# Designing a minibinder for ribosomal protein uS7c, step by step

The target is the small ribosomal subunit protein uS7c from Thalassiosira pseudonana.

Target sequence: MSRRNISKKRFPKADPTYNSYLVSLLVTRILKSGKKNLAQNIVNSAFDIIKSKTNEDPLVIFEKAIRNASPVVEVKARRIGGSTYQVPIEVSSFRATNLALRWIIQYSRQRVGRTMSIKLASEIIDTANDIGNTIKKKEETHKMADANKAFAHFRY

Starting binder sequence: SVLDKAFDLFQNSKPNLQEMVKNGDKSSTFKVTVDGKVYTVKATLMDVYYEPEKRIRDHTFYLEGVIEGKKVSAFVTLTSNGNLEIRLIQIQ

This is the structural model for those sequences.
């Protein structure tokens, strides 16, 4: 009975594998010095704050924030024929997710707030509502690519 | 053009960025030569993407300098296989 695969999972909620993967990426990116328990606690507390403030499923809010912050295009500088061009390139879904996570964490850290959990929750909520510094960064990235769209054929 | 010089400046910064990774530096100011002229570059480590199972450790830096009186900047990624990717050159 109790043998069924309970084993060591401390988080056996019926989380979809995708949701667990995305949260795992967030924890990994907050973690820079091997303090996994601290990073996990920061994320868990941030999700509790999101639930309290929005009265919605914090995973759904976080997924929306990632979608809103994920760029579809960016510029990469290339030297072609002796001249330099800022060439628009499509962003893979893998890179886009990692950029969104990078920006959410970066701009959370720059916020005013007592704890990282409060700052992270606020940034995630704002990003899910399509506002804030993370969204401004995504928009700036798209604007630069759009300004250089004439050079899109230099992509390789 | 200033864009051309900025690209060369950031490209030629590669040895300095490699040294920053080796030493664990988060910020450094160093001199870089482009076409016989010496410029000062400030580099700030912005992000480390680490995926040990795939042997990936990419460092993204924010680089800034001055060329012909104009501030230049970019995000520069030093990949784990030694390639350098320059993104979002801005001239002000």
């Amino acid at each position: 009975m109790s043998r069924r695969n309970i084993s060591k999972k401390r988080f056996p909620k019926a989380d979809p594998t995708y949701n667990s993967y995305l949260v795992s990426l967030l924890v990994t990116r907050i973690l820079k010095s091997g303090k996994k328990n601290l990073a996990q606690n920061i994320v868990n507390s941030a999700f509790d704050i999101i639930k309290s403030k929005t009265n919605e499923d914090p995973l759904v809010i976080f997924e929306k924030a990632i979608r809103n912050a994920s760029p579809v295009v960016e510029v990469k500088a290339r030297r072609i024929g002796g001249s330099t061009y800022q060439v628009p390139i499509e962003v893979s879904s893998f890179r886009a997710t990692n950029l969104a996570l990078r920006w959410i964490i970066q701009y959370s850290r720059q916020r005013v707030g007592r704890t990282m959990s409060i700052k992270l929750a606020s940034e995630i909520i704002d990003t899910a509502n399509d506002i804030g510094n993370t969204i401004k960064k995504k928009e700036e990235t798209h604007k630069m690519a759009d300004a250089n769209k004439a050079f899109a054929h230099f992509r390789y | 053009s200033v864009l051309d010089k900025a690209f060369d400046l950031f490209q030629n910064s590669k040895p300095n960025l490699q040294e920053m990774v080796k030493n664990g530096d988060k910020s450094s100011t160093f001199k870089v030569t482009v076409d016989g002229k010496v410029y000062t570059v400030k580099a700030t480590l912005m992000d480390v993407y680490y995926e040990p199972e795939k042997r990936i450790r990419d460092h993204t830096f924010y680089l800034e300098g001055v060329i012909e009186g104009k501030k230049v900047s970019a995000f520069v990624t030093l990949t784990s296989n030694g390639n350098l990717e320059i993104r979002l050159i801005q001239i002000q």

Every structure and binding outcome described here comes from computation, and none has been measured.

## Step 1. Asp4 to Ile and Glu51 to Lys

What happens when the binder gives up two acids, changing Asp4 to Ile in helix 1 and Glu51 to Lys in strand 2? The variant ranks far worse than the starting sequence, which remains the working design.

Asp4 hydrogen-bonds to the target's Arg79 and Thr84, while Glu51 only grazes target Phe94. The edited binder cannot be placed reliably on the target, so neither edit can be singled out.

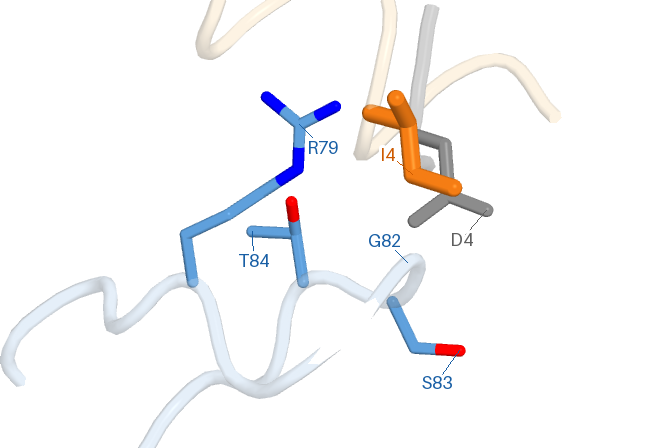
Asp4 to Ile beside target Arg79 and Thr84, with the old side chain gray, the new one orange and target residues blue. Here and below, any dashes link polar atoms that lie close in one sampled model; only those that persist from model to model count as bonds in the text.

## Step 2. Ile89 to Ala

What does trimming Ile89 to Ala, in the binder's strand 6, do? It is predicted to weaken binding greatly, and the edit is dropped.

Ile89 rests against target Ala77 and Gln86, and its backbone hydrogen-bonds to the latter. With alanine, no dependable bound arrangement emerges. Alanine is smaller and less inclined to form a strand, so it may offer too little support here.

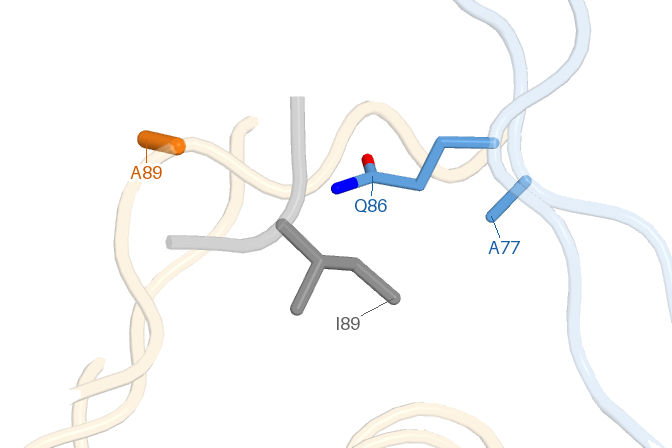
Ile89 to Ala, laid onto the earlier design's pose, with target Ala77 and Gln86.

## Step 3. Arg55 to Asp

Does reversing a charge in the binder's strand 3, Arg55 to Asp, matter? The ranking is essentially unchanged, and Arg55 stays.

Neither side chain keeps in contact with the target, which probably explains the indifference. Binder Leu3 picks up a contact with target Gln86, without evident benefit.

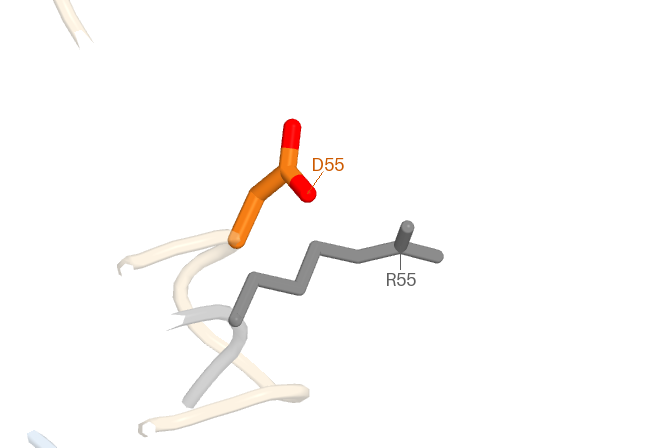
Arg55 to Asp, with no target residue close enough to be drawn.

## Step 4. Tyr49 to Gln and Ile86 to Tyr

How does the binder fare with Tyr49 to Gln in strand 2 and Ile86 to Tyr in strand 5? The modelled interface deteriorates sharply, and neither edit is kept.

Tyr49 lies against target Phe94 and Asn98, whereas glutamine reaches only Phe94. Tyr86 preserves the backbone hydrogen bond to target Ala77 but loses isoleucine's packing there. Either loss could be responsible, and a new contact between binder Arg87 and target Glu74 does not compensate.

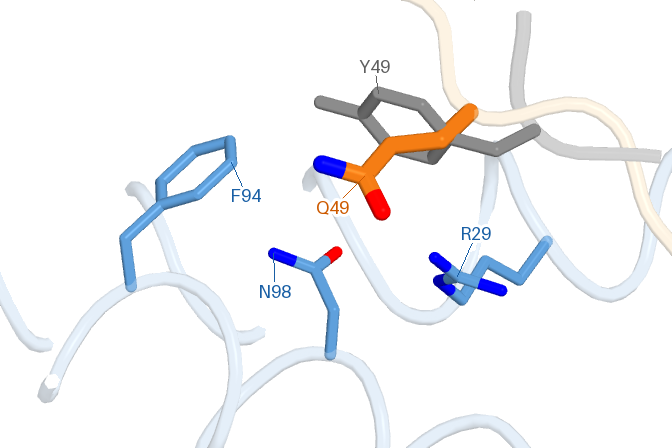
Tyr49 to Gln, with target Arg29, Phe94 and Asn98.

## Step 5. Asp4 to Glu and Arg87 to Pro

What follows from Asp4 to Glu in the binder's helix 1, together with Arg87 to Pro in the loop after strand 5? The pair ranks far worse and is set aside.

Asp4 bonds to target Arg79 and Thr84, and Arg87 forms a salt bridge with target Glu74. The variant has no trustworthy placement to compare. Proline restricts the backbone and might distort the loop, though the longer acid at position 4 could also contribute.

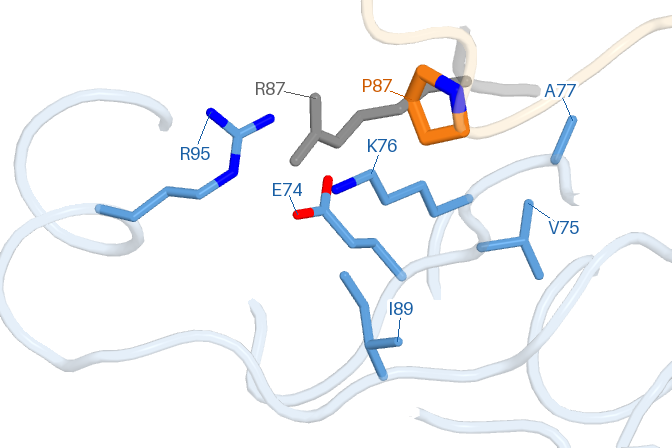
Arg87 to Pro, laid onto the earlier design's pose, near target Glu74, Lys76 and Arg95.

## Step 6. Phe7 to Asn and Leu88 to Asn

What if two hydrophobic binder residues turn polar, Phe7 to Asn in helix 1 and Leu88 to Asn in the loop after strand 5? Binding is predicted to weaken, so both originals stay.

Phe7 spreads across target Ala77, Arg78, Arg79 and Thr84, but Asn7 touches only Thr84. Asn88 leaves target Met144 and hydrogen-bonds to target Glu74 and Val75 as the binder shifts. The new bonds apparently do not repay the lost packing, perhaps because polar groups must shed water to form them.

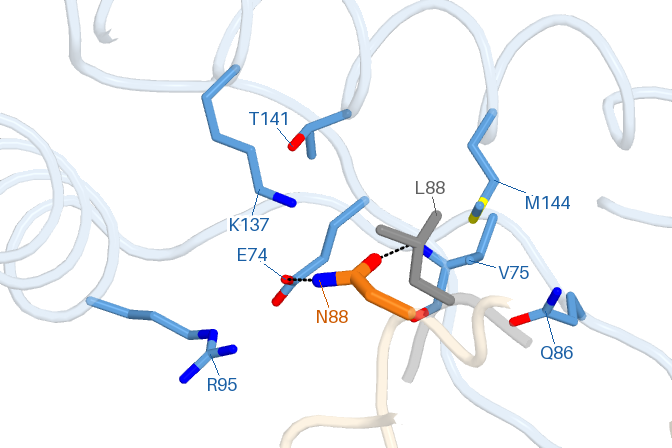
Leu88 to Asn, with target residues including Glu74, Val75 and Met144.

## Step 7. Glu85 to Asp

How much does one methylene group count when the binder's strand 5 changes Glu85 to Asp? The variant ranks worse, and the working design keeps glutamate.

Both acids form a salt bridge with target Lys76, but the binder sits differently with the shorter one. Its Arg87 loses packing with target Arg95, and its Leu88 leaves target Met144 while gaining a backbone bond to target Val75. Holding the bridge with less reach may pull these neighbours out of place.

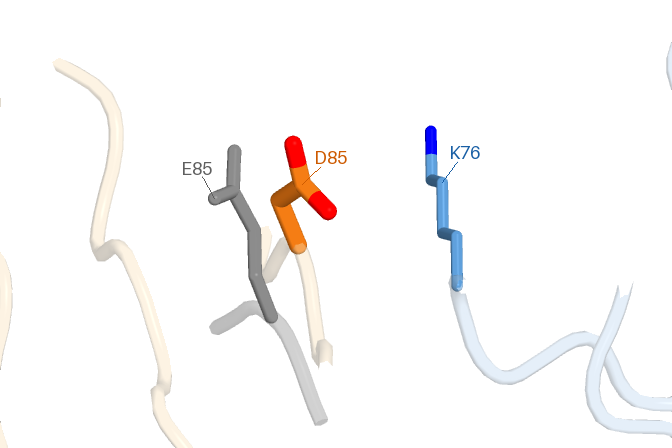
Glu85 to Asp beside target Lys76.

## Step 8. Arg87 to Gly

What comes of removing a binder loop side chain altogether, Arg87 to Gly? The modelled interface improves, and this becomes the working design.

Arg87 pairs with target Glu74, but it also presses its positive charge close to target Lys76 and Arg95. Glycine only brushes the surface. Meanwhile, binder Leu88 gains a backbone hydrogen bond with target Val75, and binder Leu3 meets target Gln86. Relief from repulsion and a freer backbone plausibly outweigh the lost salt bridge.

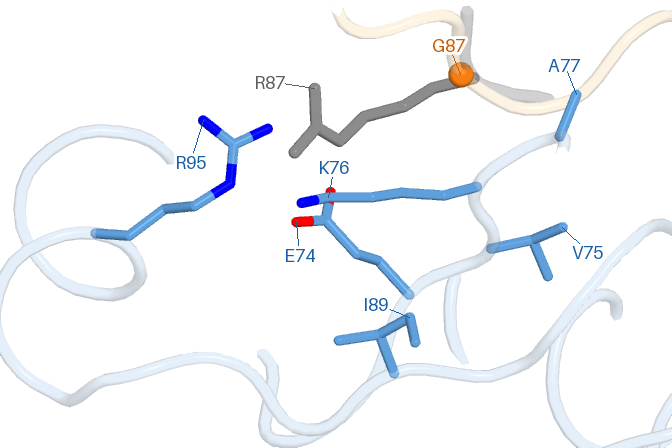
Arg87 to Gly, with target Glu74, Val75, Lys76 and Arg95.

## Step 9. Tyr49 to Phe and Phe75 to Glu

Where do Tyr49 to Phe in strand 2 and Phe75 to Glu in strand 4 take the binder? Together they are predicted to strengthen binding, and both are carried forward.

Phe49 keeps the ring's contacts with target Phe94 and Asn98. Phe75 has no lasting partner on the target, whereas Glu75 forms a salt bridge with target Arg102, which gives up its bridge to binder Asp47. The new charge pair is a likely explanation, although neither edit is tested alone.

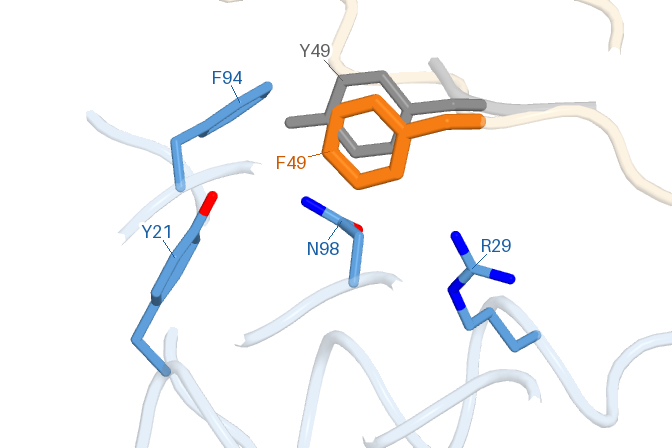
Tyr49 to Phe, with target Tyr21, Arg29, Phe94 and Asn98.

## Step 10. Asp25 to Glu and Leu88 to Gln

How do two binder loop edits, Asp25 to Glu and Leu88 to Gln, play out? The result ranks worse and is not kept.

Position 25 makes no persistent target contact with either acid. Gln88 still touches target Val75 and Met144, but leucine's backbone bond with Val75 is gone. A polar amide probably suits these hydrophobic neighbours less well, though an effect from position 25 is not excluded.

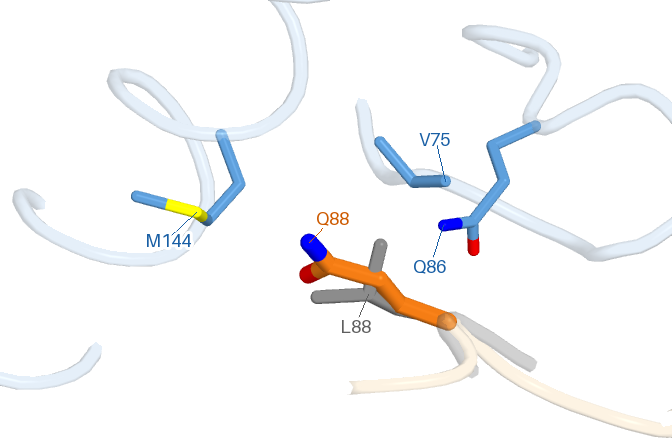
Leu88 to Gln, with target Val75, Gln86 and Met144.

## Step 11. Ile56 to Met and Ile89 to Leu

Are the binder's hydrophobic residues interchangeable, as in Ile56 to Met in strand 3 and Ile89 to Leu in strand 6? Here the modelled interface deteriorates, so both isoleucines remain.

Met56 loses a faint contact with target Phe94. Leu89 retains the contact with target Ala77 and the backbone bond to target Gln86, yet the binder shifts, gaining some contacts and losing the one between its Leu3 and Gln86. The contacts offer no clear explanation.

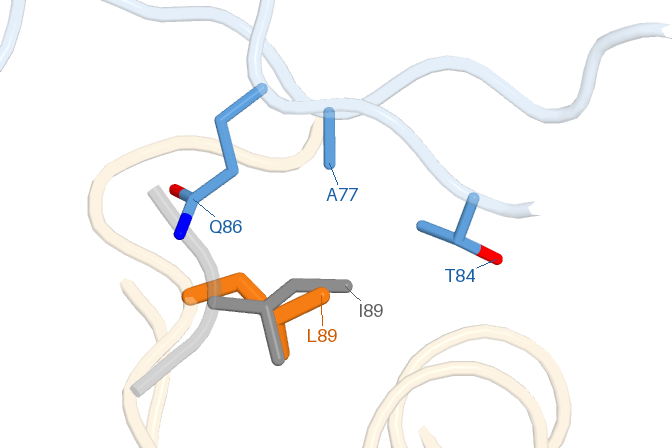
Ile89 to Leu, with target Ala77, Thr84 and Gln86.

## Step 12. Phe49 to Tyr and Asp58 to Tyr

What about returning the binder's Phe49 to Tyr while changing Asp58 to Tyr in strand 3? This combination ranks better and becomes the working design.

Position 49 meets target Phe94 and Asn98 with either ring. Asp58 has no stable contact, but Tyr58 leans against Phe94, and binder Glu51 now settles there too. Fuller burial of that target ring probably helps, though the restored hydroxyl may share the credit.

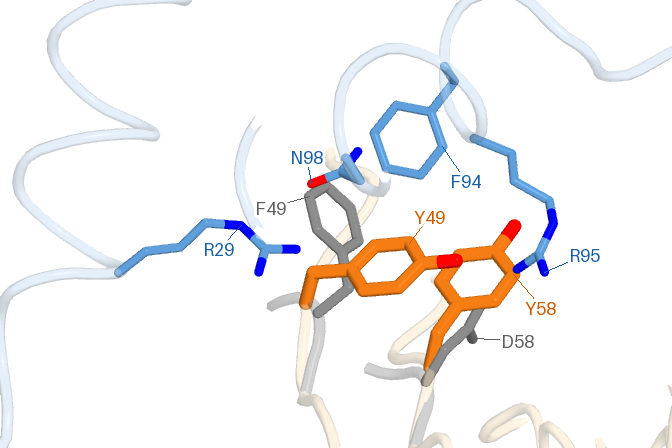
Phe49 to Tyr and Asp58 to Tyr, with target Arg29, Phe94, Arg95 and Asn98.

## Step 13. Glu51 to Thr and Thr60 to Trp

How does the binder respond to Glu51 to Thr in strand 2 and Thr60 to Trp in strand 3? The pair is predicted to weaken binding and is discarded.

Thr51 still touches target Phe94. Where Thr60 hardly reaches target Arg102, tryptophan lies against it and against target Asn98 and Leu99. Binder Gly87 also gains a backbone bond with target Ala77. These gains leave the decline unexplained, and show that more contact need not mean a better ranking.

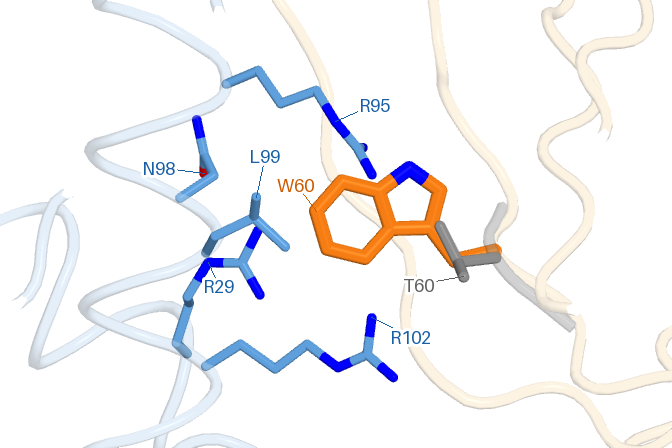
Thr60 to Trp, with target residues including Asn98, Leu99 and Arg102.

## Step 14. Asp47 to Pro and Tyr49 to Gly

What is the effect of Asp47 to Pro and Tyr49 to Gly, both in the binder's strand 2? The modelled interface deteriorates, leaving the working design as it is.

Asp47 forms a salt bridge with target Arg29 and touches target Arg102, while Tyr49 covers target Phe94 and Asn98. Neither replacement holds any of these contacts. Proline and glycine also tend to destabilize strands, which may add to the cost.

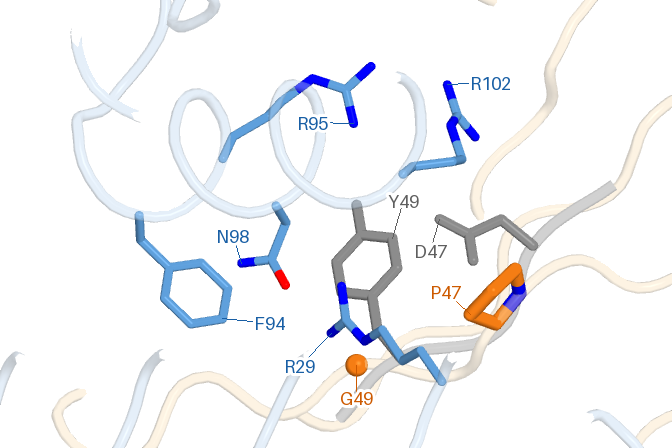
Tyr49 to Gly and Asp47 to Pro, with target Arg29, Phe94, Asn98 and Arg102.

## Step 15. Asp47 to Glu and Leu88 to Gln

What happens when the binder's loop edit Leu88 to Gln comes with Asp47 to Glu in strand 2? The variant ranks worse, and neither edit is adopted.

Glu47 keeps the bridge to target Arg29 and adds one to target Arg102. Gln88 this time retains the backbone bond with target Val75, along with the Val75 and Met144 contacts. Lost contacts therefore cannot account for the result, but a polar side chain on a hydrophobic patch is again a suspect.

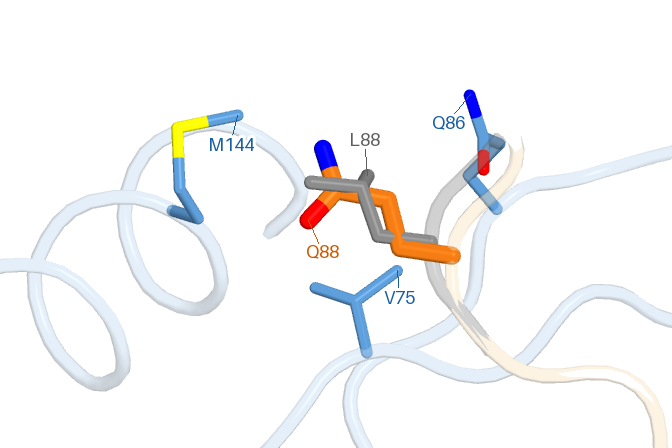
Leu88 to Gln beside target Val75, Gln86 and Met144.

## Step 16. Met46 to Asp and Leu88 to Glu

How does extra negative charge on the binder, from Met46 to Asp in strand 2 and Leu88 to Glu in the loop, affect things? Predicted binding weakens, and both edits are dropped.

Asp46 loses methionine's light touch on target Arg102. Glu88 keeps leucine's contacts with target Val75 and Met144, but neither can balance its charge. The cost of partly burying an acid may outweigh gains elsewhere, such as a restored bridge between binder Asp47 and target Arg102, though position 46 could matter too.

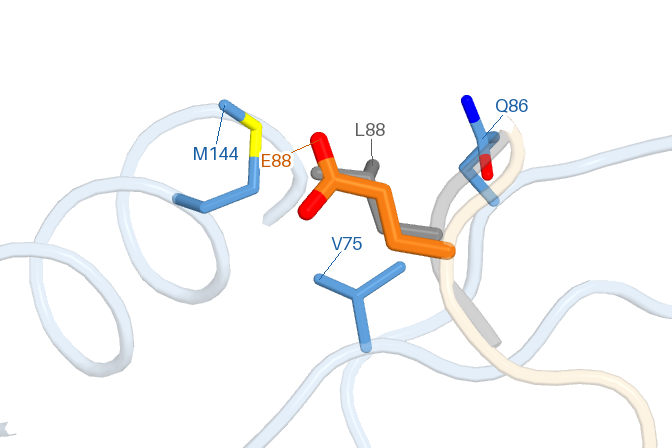
Leu88 to Glu, with target Val75, Gln86 and Met144.

## Step 17. Ile89 to Thr

What does Ile89 to Thr do in the binder's strand 6? Predicted binding holds about level, and isoleucine stays.

Threonine loses the packing against target Ala77 but keeps the backbone bond to target Gln86. Like isoleucine, and unlike alanine or leucine, it branches at the beta carbon, which favors a strand. That shape may matter more than hydrophobicity, although those other variants arise in different backgrounds.

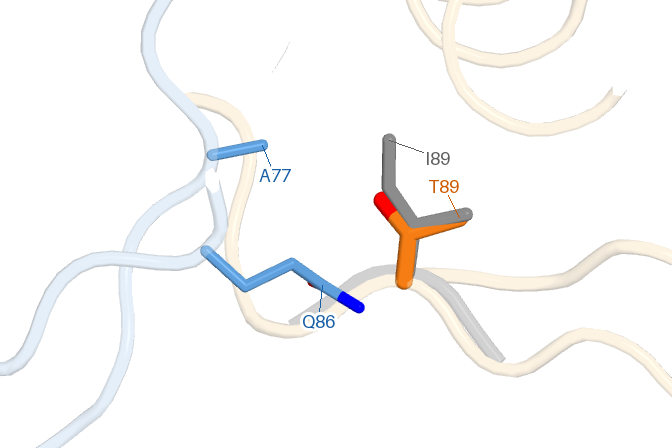
Ile89 to Thr, with target Ala77 and Gln86.

## Step 18. Asp4 to Tyr

How does an aromatic ring fare in the binder's helix 1, with Asp4 to Tyr? It ranks about the same, so the working design keeps aspartate.

Tyrosine gives up the hydrogen bonds to target Thr84, retains the backbone bond to target Arg79 and adds packing against that arginine. The trade seems roughly even, suggesting that lost Thr84 bonds alone would not explain steps 1 and 5.

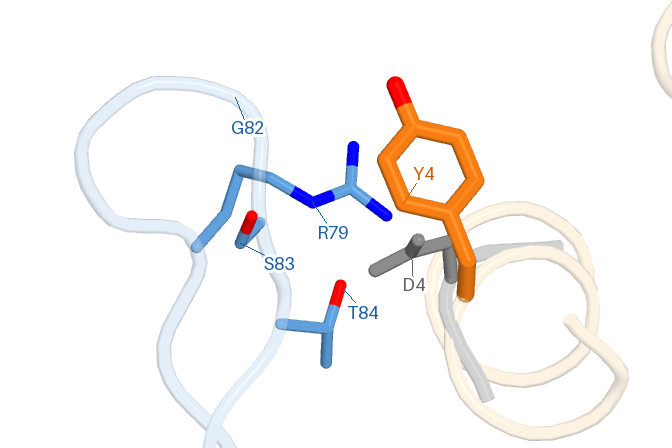
Asp4 to Tyr, with target Arg79, Gly82, Ser83 and Thr84.

## What the predictions favor

The best design overall is the one from step 12, which ranks far better than the start. It carries Asp58 to Tyr, Phe75 to Glu and Arg87 to Gly, with position 49 back at tyrosine.

Final binder sequence: SVLDKAFDLFQNSKPNLQEMVKNGDKSSTFKVTVDGKVYTVKATLMDVYYEPEKRIRYHTFYLEGVIEGKKVSAEVTLTSNGNLEIGLIQIQ

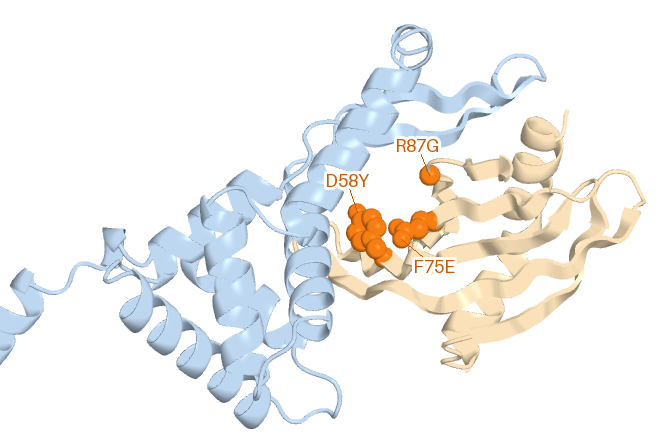
The whole final complex, with the target pale blue, the binder pale orange and side chains that differ from the start as orange spheres.

Along the target's strands, the predictions favor backbone pairing supported by hydrophobic side chains. Binder Ile86 and Leu88 hydrogen-bond to target Ala77 and Val75 respectively, and the leucine also meets target Met144. Between them, glycine is preferred to arginine beside target Lys76 and Arg95. Glutamate outranks aspartate at binder position 85, and a beta-branched residue appears to suit position 89. In the binder's helix, Phe7 covers target Ala77 to Arg79 and Thr84, Asp8 pairs with target Arg79, and position 4 accepts aspartate or tyrosine.

On the target's helices, the favored design brings aromatic rings to Phe94, from binder positions 49 and 58, and acids to Arg29 and Arg102, from binder positions 47 and 75.

The predictions argue against alanine at binder position 89. Less certainly, because the edits come in pairs, they also discourage polar residues at 88, loss of the rings at 7 and 49, proline at 47 or 87, and large aromatics at 60 or 86. Matching the chemistry of each target patch appears to count for more than simply adding contacts.